Design review of a minibinder against a Hyphomonadaceae ASCH domain-containing protein

The starting design was a 90-residue minibinder, largely helical with a short strand, modelled against an ASCH domain-containing protein from Hyphomonadaceae.

Target sequence, possibly one domain of the protein: MTASPSSSDLPEWTFGDGPELADRLAALIVAGVKTATCSDTGIQPVPVEGERGYLMSGDGRRVAILQTETVTRMKFADVTEELAALEGEGDLSLDYWQRAHREYFTRNGVFAEDMDVFFETFRLEKVLDDAFAAAAPQHLAQERAGAVA

Starting design: MLSEDELVRLLFDLVFRRGGEYARKVKREYEGASPAAQVEGIKAVMRKVRLDYLISEYYSEIPDPESRRRLLELYREFRREVREEEERER

Predicted structure:
């Protein structure tokens, strides 16, 4: 008799490559302005439409539940201003998105001008951490202010 | 310049520097293990925990650029291996 996998133990999703960035991106999601994310196509686990997961804070707390809606494979260079704005970062511009993601992918050793990415959209199903959610508007304000600086 | 075993131990430390409940469980199981066993711990996390961490935040802890390149190559290699293993298991 094989044991069934636990259906209550959702995968854990940490966005960003450090605790500070992870908190910033998670706050944008909880604030309702980030509804998409972009990764290199080697990301593990591979994103799956309809899958649910825990959004993680930078210190490893489960702060929300998300559900992946769409997963599109496309060229980095083909990400549009409309798609970039869904990620909620900086001033929402394509220029900011391109600079930030070029830097991100380069420091993580995967950037190429012709690289493919997974562009994922998701929805916020449930907030699990009220204190994190209460702090999210301050993070959003800092995110917009930092983009001008 | 780090040996391959030293690179695996360093990658293990970096991958598990932070993590949620599942990652901490895996860390406790493998943190005293051999480098070969620690590779299995890294792969176990890759199968269930989405980490955008590609170890770059901690570059100042890596003494030379060639070791940094080799760590990123190892990380990507393990991601490919997990992908291939999951495809065979389907």
């Amino acid at each position: 008799m094989t044991a069934s996998p636990s259906s209550s133990d959702l995968p854990e999703w940490t966005f960003g490559d450090g605790p500070e960035l992870a908190d910033r991106l998670a706050a944008l999601i909880v604030a309702g302005v980030k509804t998409a994310t972009c990764s290199d196509t080697g990301i593990q686990p591979v994103p799956v439409e309809g899958e649910r997961g825990y959004l993680m804070s930078g210190d490893g707390r489960r702060v929300a539940i998300l559900q992946t809606e769409t997963v599109t494979r496309m060229k980095f260079a083909d990400v549009t201003e409309e798609l970039a704005a869904l990620e909620g970062e900086g001033d929402l511009s394509l220029d900011y998105w391109q600079r930030a993601h070029r830097e991100y992918f380069t420091r993580n050793g995967v950037f190429a001008e012709d690289m493919d990415v997974f562009f994922e959209t998701f929805r916020l199903e449930k907030v699990l951490d009220d204190a994190f959610a209460a702090a999210a508007p301050q993070h959003l304000a800092q995110e917009r202010a930092g983009a001008v600086a | 310049m780090l040996s391959e075993d030293e690179l695996v131990r360093l990658l293990f430390d970096l991958v598990f520097r932070r993590g949620g409940e599942y990652a901490r469980k895996v860390k406790r199981e493998y943190e005293g293990a051999s480098p070969a066993a620690q590779v299995e711990g890294i792969k176990a996390v890759m199968r269930k925990v989405r980490l955008d961490y590609l170890i770059s935040e901690y570059y100042s802890e890596i003494p030379d650029p060639e070791s940094r390149r080799r760590l990123l190559e190892l990380y990507r290699e393990f991601r490919r291996e997990v992908r291939e293993e999951e495809e065979r298991e389907r």

The binder's Arg50 and Asp52 paired backbone to backbone with the target strand spanning Glu12 to Thr14. Binder Arg50 also formed a salt bridge with target Glu120, as binder Glu21 did with target Arg62. On the binder's fourth helix, Arg79 and Arg83 held the target loop from Asp40 to Val46.

All structures, and every verdict on whether binding rose or fell, were computed rather than measured. Each candidate was made from the best design so far, called the template, and compared with it.

1. Tyr59→Leu with Arg76→Val was predicted to diminish binding. Loop residue Tyr59 had only grazed target Arg107, and leucine found no lasting partner. On the fourth helix, valine traded arginine's hydrogen bond to the target's Gly109 backbone for packing against Ile43, while binder Arg79 lost its salt bridge to target Asp40. The lost polar contacts may explain the result, though neither swap was tested alone.

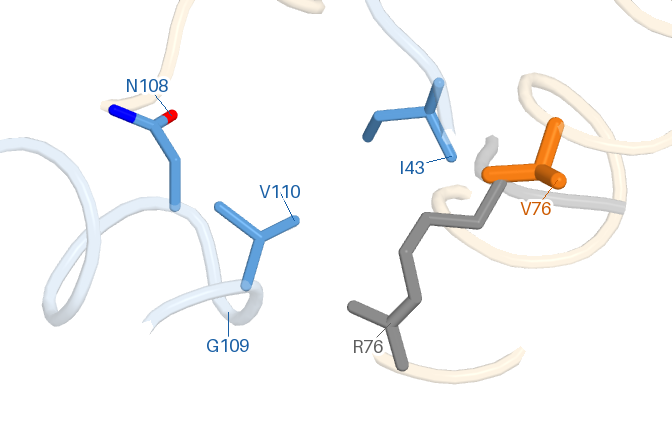
Arg76→Val, with the old side chain in gray, the new one in orange and target Ile43, Asn108, Gly109 and Val110 in blue. Each close-up shows one of several predicted models, with close polar atoms joined by dashes; the description keeps to bonds found in a majority of the models.

2. Leu54→Gly with Glu86→Met was predicted to boost binding, and this became the template. Loop position 54 went from brushing target Asn108 to brushing Asp17, and position 86 on the fourth helix stayed at the fringe of target Gln44. Elsewhere, binder Val49 and Val82 gained packing against target Glu12 and Gln44, respectively. Glycine's flexibility may have let the binder settle differently, but the credit belongs to the pair.

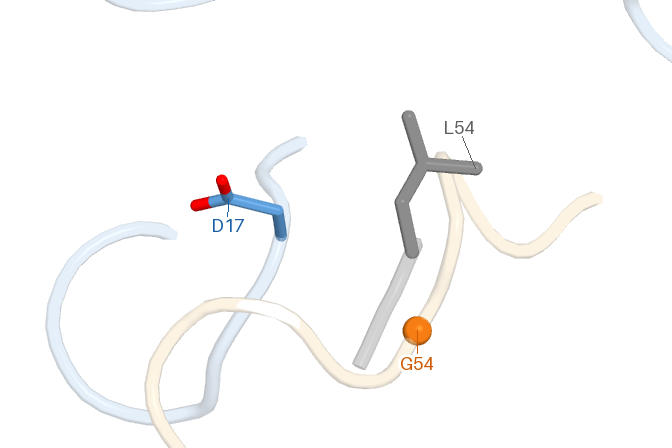
Leu54→Gly near target Asp17, with the old binder laid onto the new pose.

3. Pairing Leu51→Lys with Glu57→Tyr diminished predicted binding. In the strand, lysine lay against target Thr14 as leucine had. In the following loop, tyrosine replaced a like-charge approach to target Glu20 with a hydrogen bond and added packing against Pro19. That looked favorable locally, but binder Tyr53 lost contact with target Asp40 and Tyr104, which may have outweighed it.

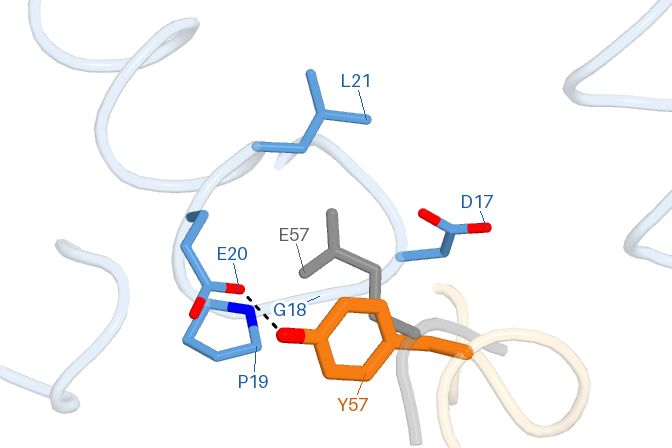
Glu57→Tyr beside the target stretch from Asp17 to Leu21.

4. Arg50→Glu with Asp52→Ser was predicted to diminish binding sharply, and the binder could not be placed reliably. Arg50 had paired with the target strand and formed the salt bridge to Glu120, while Asp52 had hydrogen-bonded to target Tyr104. A glutamate facing Glu120 would plausibly be repelled, although the serine may have contributed too.

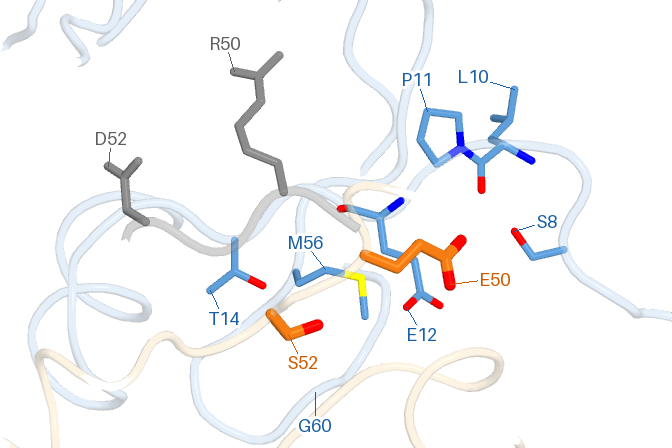
Arg50→Glu and Asp52→Ser laid onto the earlier design's pose, near target Pro11, Glu12, Thr14 and Met56.

5. Lys48→Asn, on the third helix, diminished computed binding. Lysine had only skimmed target Pro11, Glu12 and Pro45, whereas asparagine made a backbone-to-backbone hydrogen bond with Glu12. Contacts were gained, so they do not explain the decline.

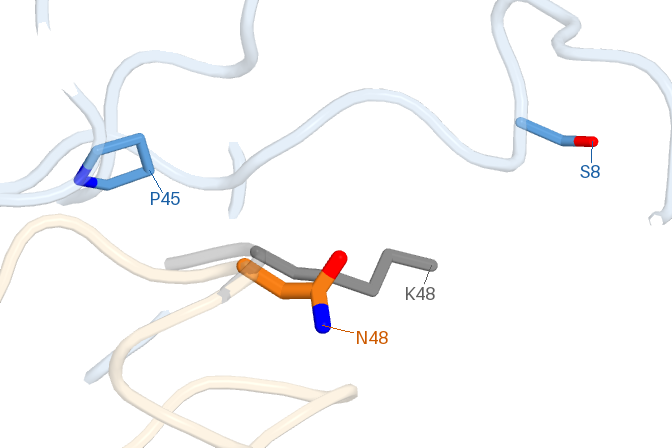
Lys48→Asn with target Ser8 and Pro45.

6. With Glu21→Trp and Leu51→Gln, predicted binding diminished greatly and no dependable pose emerged. Glu21, on the second helix, had formed the salt bridge to target Arg62, which tryptophan cannot make, and Leu51 had rested on target Thr14. Either the lost charge or the more polar strand residue could have been responsible.

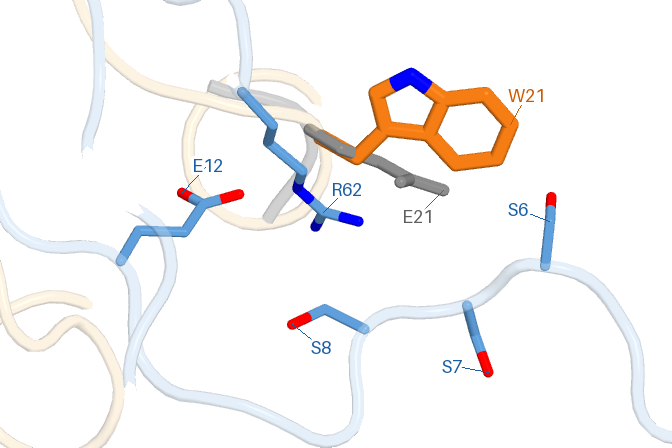
Glu21→Trp laid onto the earlier design's pose, near target Ser6, Glu12 and Arg62.

7. Leu51→Lys alone was predicted to diminish binding severely. Leucine's packing against target Thr14 gave way to a complex too uncertain to interpret, suggesting that a charge suits this position poorly. The contacts do not show why candidate 3, which included this swap, suffered less.

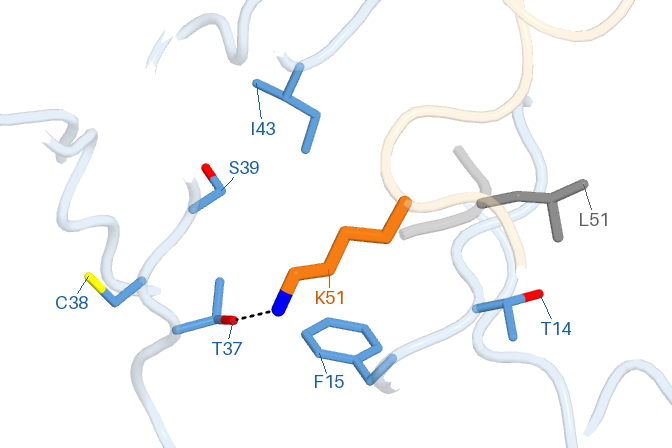
Leu51→Lys among target Thr14, Phe15, Thr37 and Ile43.

8. Arg83→Ala greatly diminished modelled binding. Arginine had reached from the fourth helix to hydrogen-bond with the backbone of target Thr41, Gly42 and Ile43, while alanine scarcely reached Gln44. Binder Glu21 and Val49 also lost contacts, so the long hydrogen-bond donor probably steadied the wider interface.

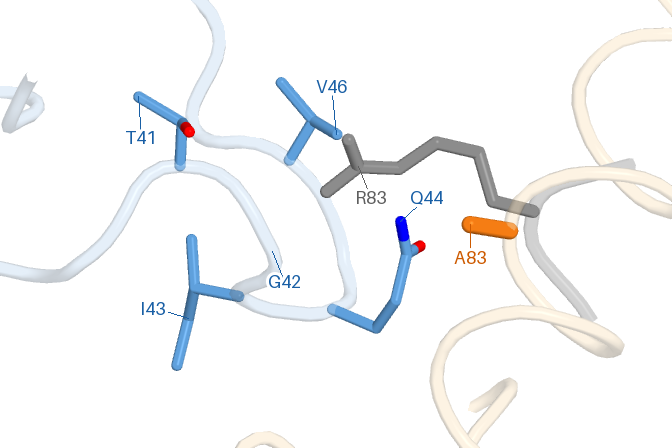
Arg83→Ala beside target Thr41, Gly42, Ile43, Gln44 and Val46.

9. Tyr53→Phe, in the loop after the strand, brought a predicted boost in binding and was carried into the template. Removing the hydroxyl cost a hydrogen bond to target Asp40, and contact with Asp17 went too, but the ring stayed against Tyr104, Asn108 and Val110. This patch may prefer a plain aromatic ring because burying a hydroxyl can cost more than its hydrogen bond repays. Binder Met46 also gained a backbone hydrogen bond to target Gln44.

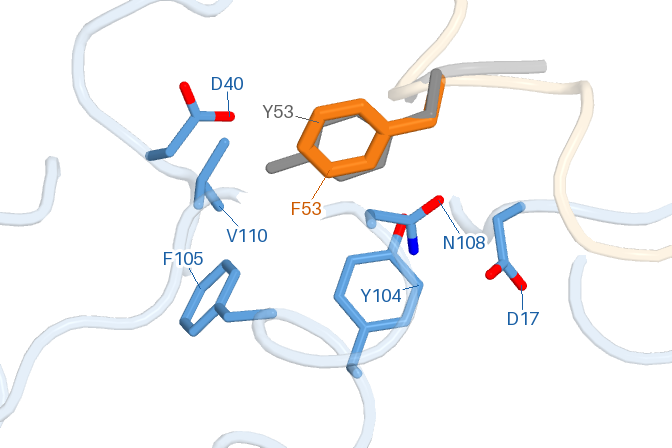
Tyr53→Phe among target Asp40, Tyr104, Phe105, Asn108 and Val110.

10. On the updated template, Leu51→Lys was predicted to diminish binding steeply. Lysine kept the contact with target Thr14, added Trp13, Phe15 and Ile43, and formed a salt bridge with Glu120. However, binder Arg18 lost its hold on target Gly16 and Asp17, and binder Met46 lost its new hydrogen bond. Accommodating lysine apparently came at the expense of other parts of the interface.

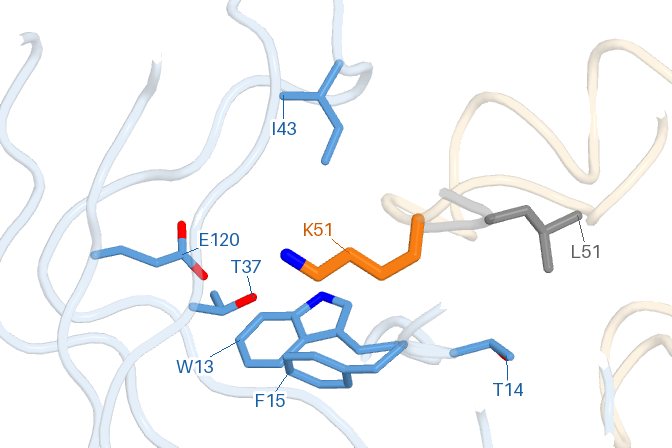
Leu51→Lys with target Trp13, Thr14, Phe15, Ile43 and Glu120.

11. Gly20→Tyr diminished predicted binding by a wide margin, leaving no trustworthy pose. This loop glycine had sat just within reach of target Glu12, Met56 and Gly60. There may have been no room for a ring, or the turn may have needed glycine's backbone freedom.

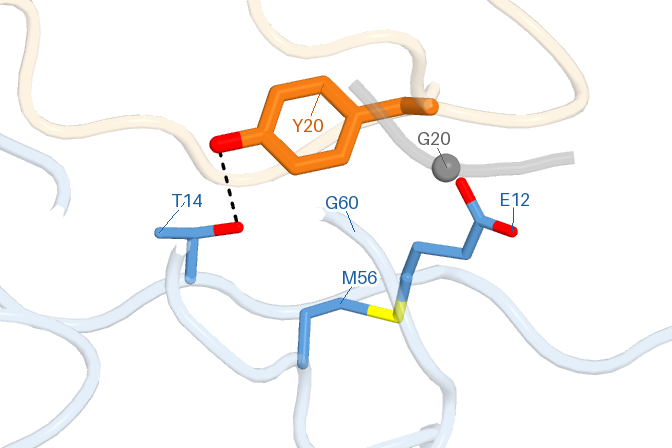
Gly20→Tyr near target Glu12, Thr14, Met56 and Gly60.

12. Arg79→Tyr, on the fourth helix, was predicted to diminish binding markedly. Tyrosine lay against target Gln44 and Pro45 but gave up arginine's salt bridge to Asp40 and hydrogen bond to the Gly42 backbone. Packing seemed a poor substitute for a positive charge at this loop.

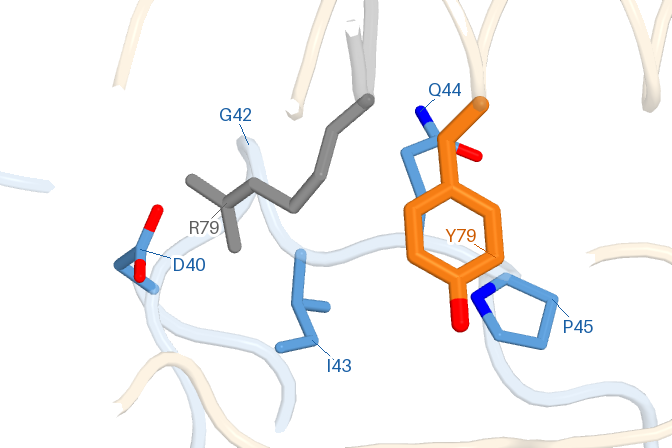
Arg79→Tyr beside target Asp40, Gly42, Gln44 and Pro45.

13. Together, Met46→Phe and Asp52→Asn strongly diminished computed binding. Position 46, on the third helix, kept its backbone hydrogen bond to target Gln44. Asparagine relieved a like-charge approach to target Asp40 but lost aspartate's hydrogen bonds to Tyr104 and made only glancing contacts. That loosening is a plausible cause, though the swaps were not separated.

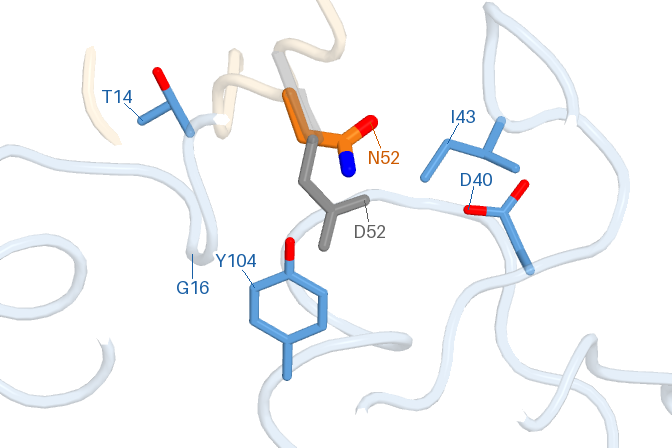
Asp52→Asn among target Thr14, Gly16, Asp40, Ile43 and Tyr104.

14. Lys25→Glu, on the second helix, was predicted to boost binding and joined the template. Lysine had lacked a steady partner, whereas glutamate hydrogen-bonded to target Ser6. Neighboring binder Arg24 also gained a hydrogen bond to the target's Gly60 backbone, so the swap probably secured this edge of the interface.

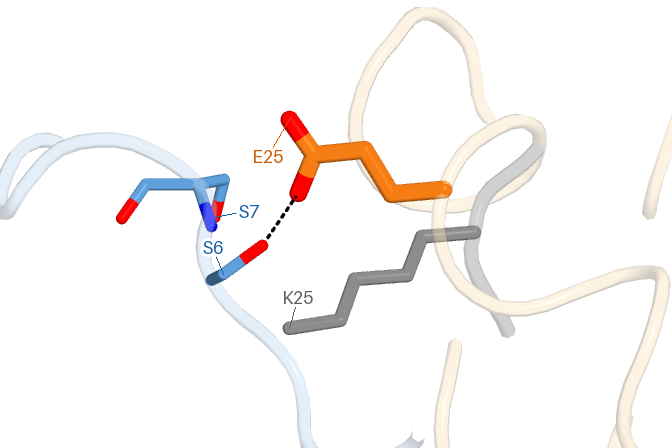
Lys25→Glu beside target Ser6 and Ser7.

15. Glu57→Tyr by itself diminished predicted binding. Despite lying near the target's acidic Asp17 and Glu20, glutamate had hydrogen-bonded to the backbone of Glu20 and Leu21, and tyrosine kept only the packing against Pro19. A carboxylate suits the exposed amides at the start of a helix, which may have outweighed the repulsion.

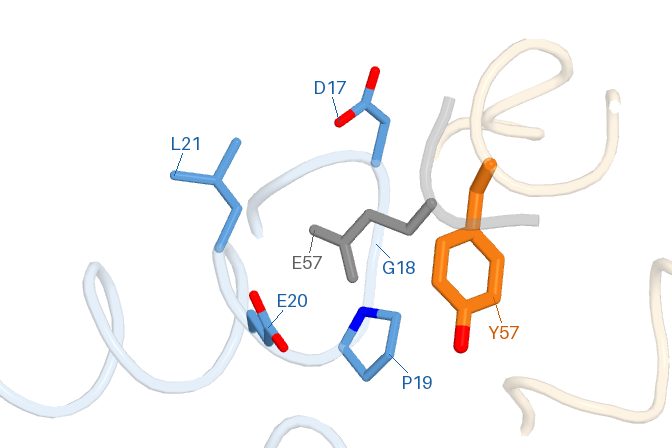
Glu57→Tyr with target Asp17, Gly18, Pro19, Glu20 and Leu21.

16. Leu51→Lys, now alongside Glu25, was predicted to diminish binding heavily. Lysine sat against target Thr14, which leucine touched only lightly in this template, but binder Glu57, Arg79 and Val82 each lost packing. Leucine's value therefore seemed to lie less in direct contact than in keeping the rest of the binder seated.

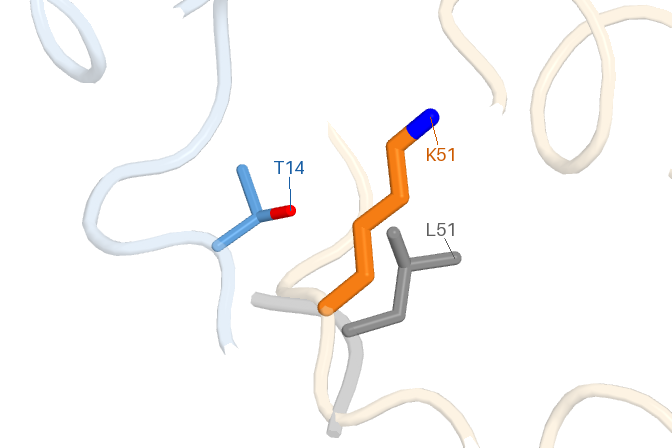
Leu51→Lys next to target Thr14.

17. Arg76→Ile with Arg83→Ala diminished modelled binding. Isoleucine rested on target Gly109 and Val110 but lost arginine's hydrogen bond to the Asn108 backbone, and alanine again gave up the bonds to Thr41, Gly42 and Ile43. Losing these donors probably caused the decline, although the contacts leave unclear why it was milder than in candidate 8.

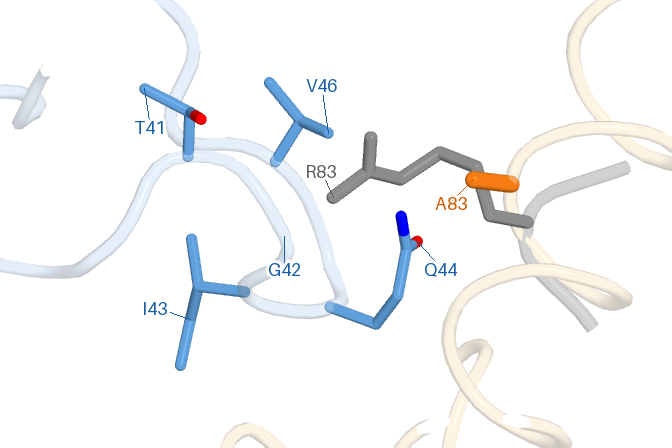
Arg83→Ala with target Thr41, Gly42, Ile43, Gln44 and Val46.

18. Lys48→Tyr was predicted to diminish binding substantially. Where lysine had grazed target Pro11 and Glu12, tyrosine lay against Pro5 and paired with the Glu12 backbone. Binder Arg24 lost its bond to target Gly60, and binder Arg50 its packing against target Pro45. Asparagine had made the same backbone pairing and also fared worse, so that bond seemed to offer no net benefit.

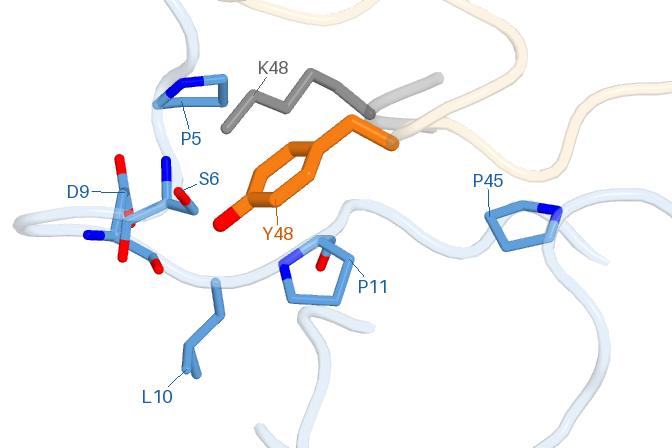
Lys48→Tyr among target Pro5, Ser6, Asp9, Pro11 and Pro45.

The best design overall was candidate 14, which carried Lys25→Glu, Tyr53→Phe, Leu54→Gly and Glu86→Met. It was predicted to bind far better than the starting design, with a confidently modelled interface.

Final design: MLSEDELVRLLFDLVFRRGGEYAREVKREYEGASPAAQVEGIKAVMRKVRLDFGISEYYSEIPDPESRRRLLELYREFRREVREEMERER

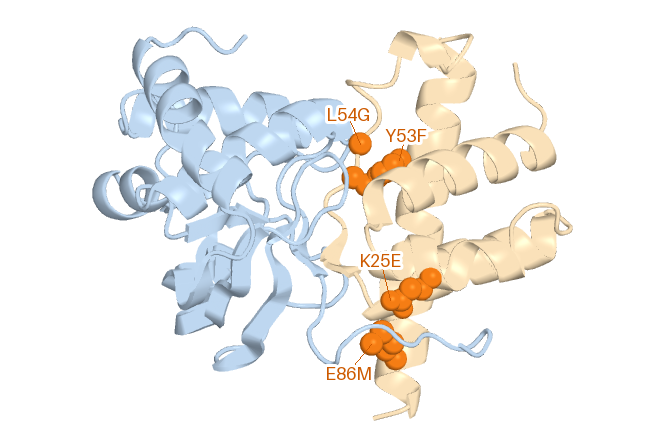
The final complex, with the target in pale blue, the binder in pale orange and the side chains that differ from the start as orange spheres.

For this target, the predictions favored a short binder strand paired with target Glu12 and Thr14, carrying Arg50 to meet target Glu120 and a nonpolar Leu51 beside it. They also favored arginines at binder positions 76, 79 and 83, which donated hydrogen bonds to the target backbone, with Arg79 also meeting target Asp40. After the strand, the preferred residues were Asp52 toward target Tyr104, a plain aromatic ring at 53 and Glu57 at the start of the target helix, with Gly54 supported only jointly with Met86. At the other edge, the predictions favored a small Gly20, Glu21 facing target Arg62 and Glu25 reaching target Ser6. The evidence for binder positions 21, 50, 52 and 76 came only from paired swaps.

The predictions argued against lysine at binder position 51, bulk at 20, asparagine or tyrosine at 48, and exchanging charged, hydrogen-bonding side chains for ones that mainly pack. New contacts at a swapped residue often failed to improve predicted binding when others were lost elsewhere.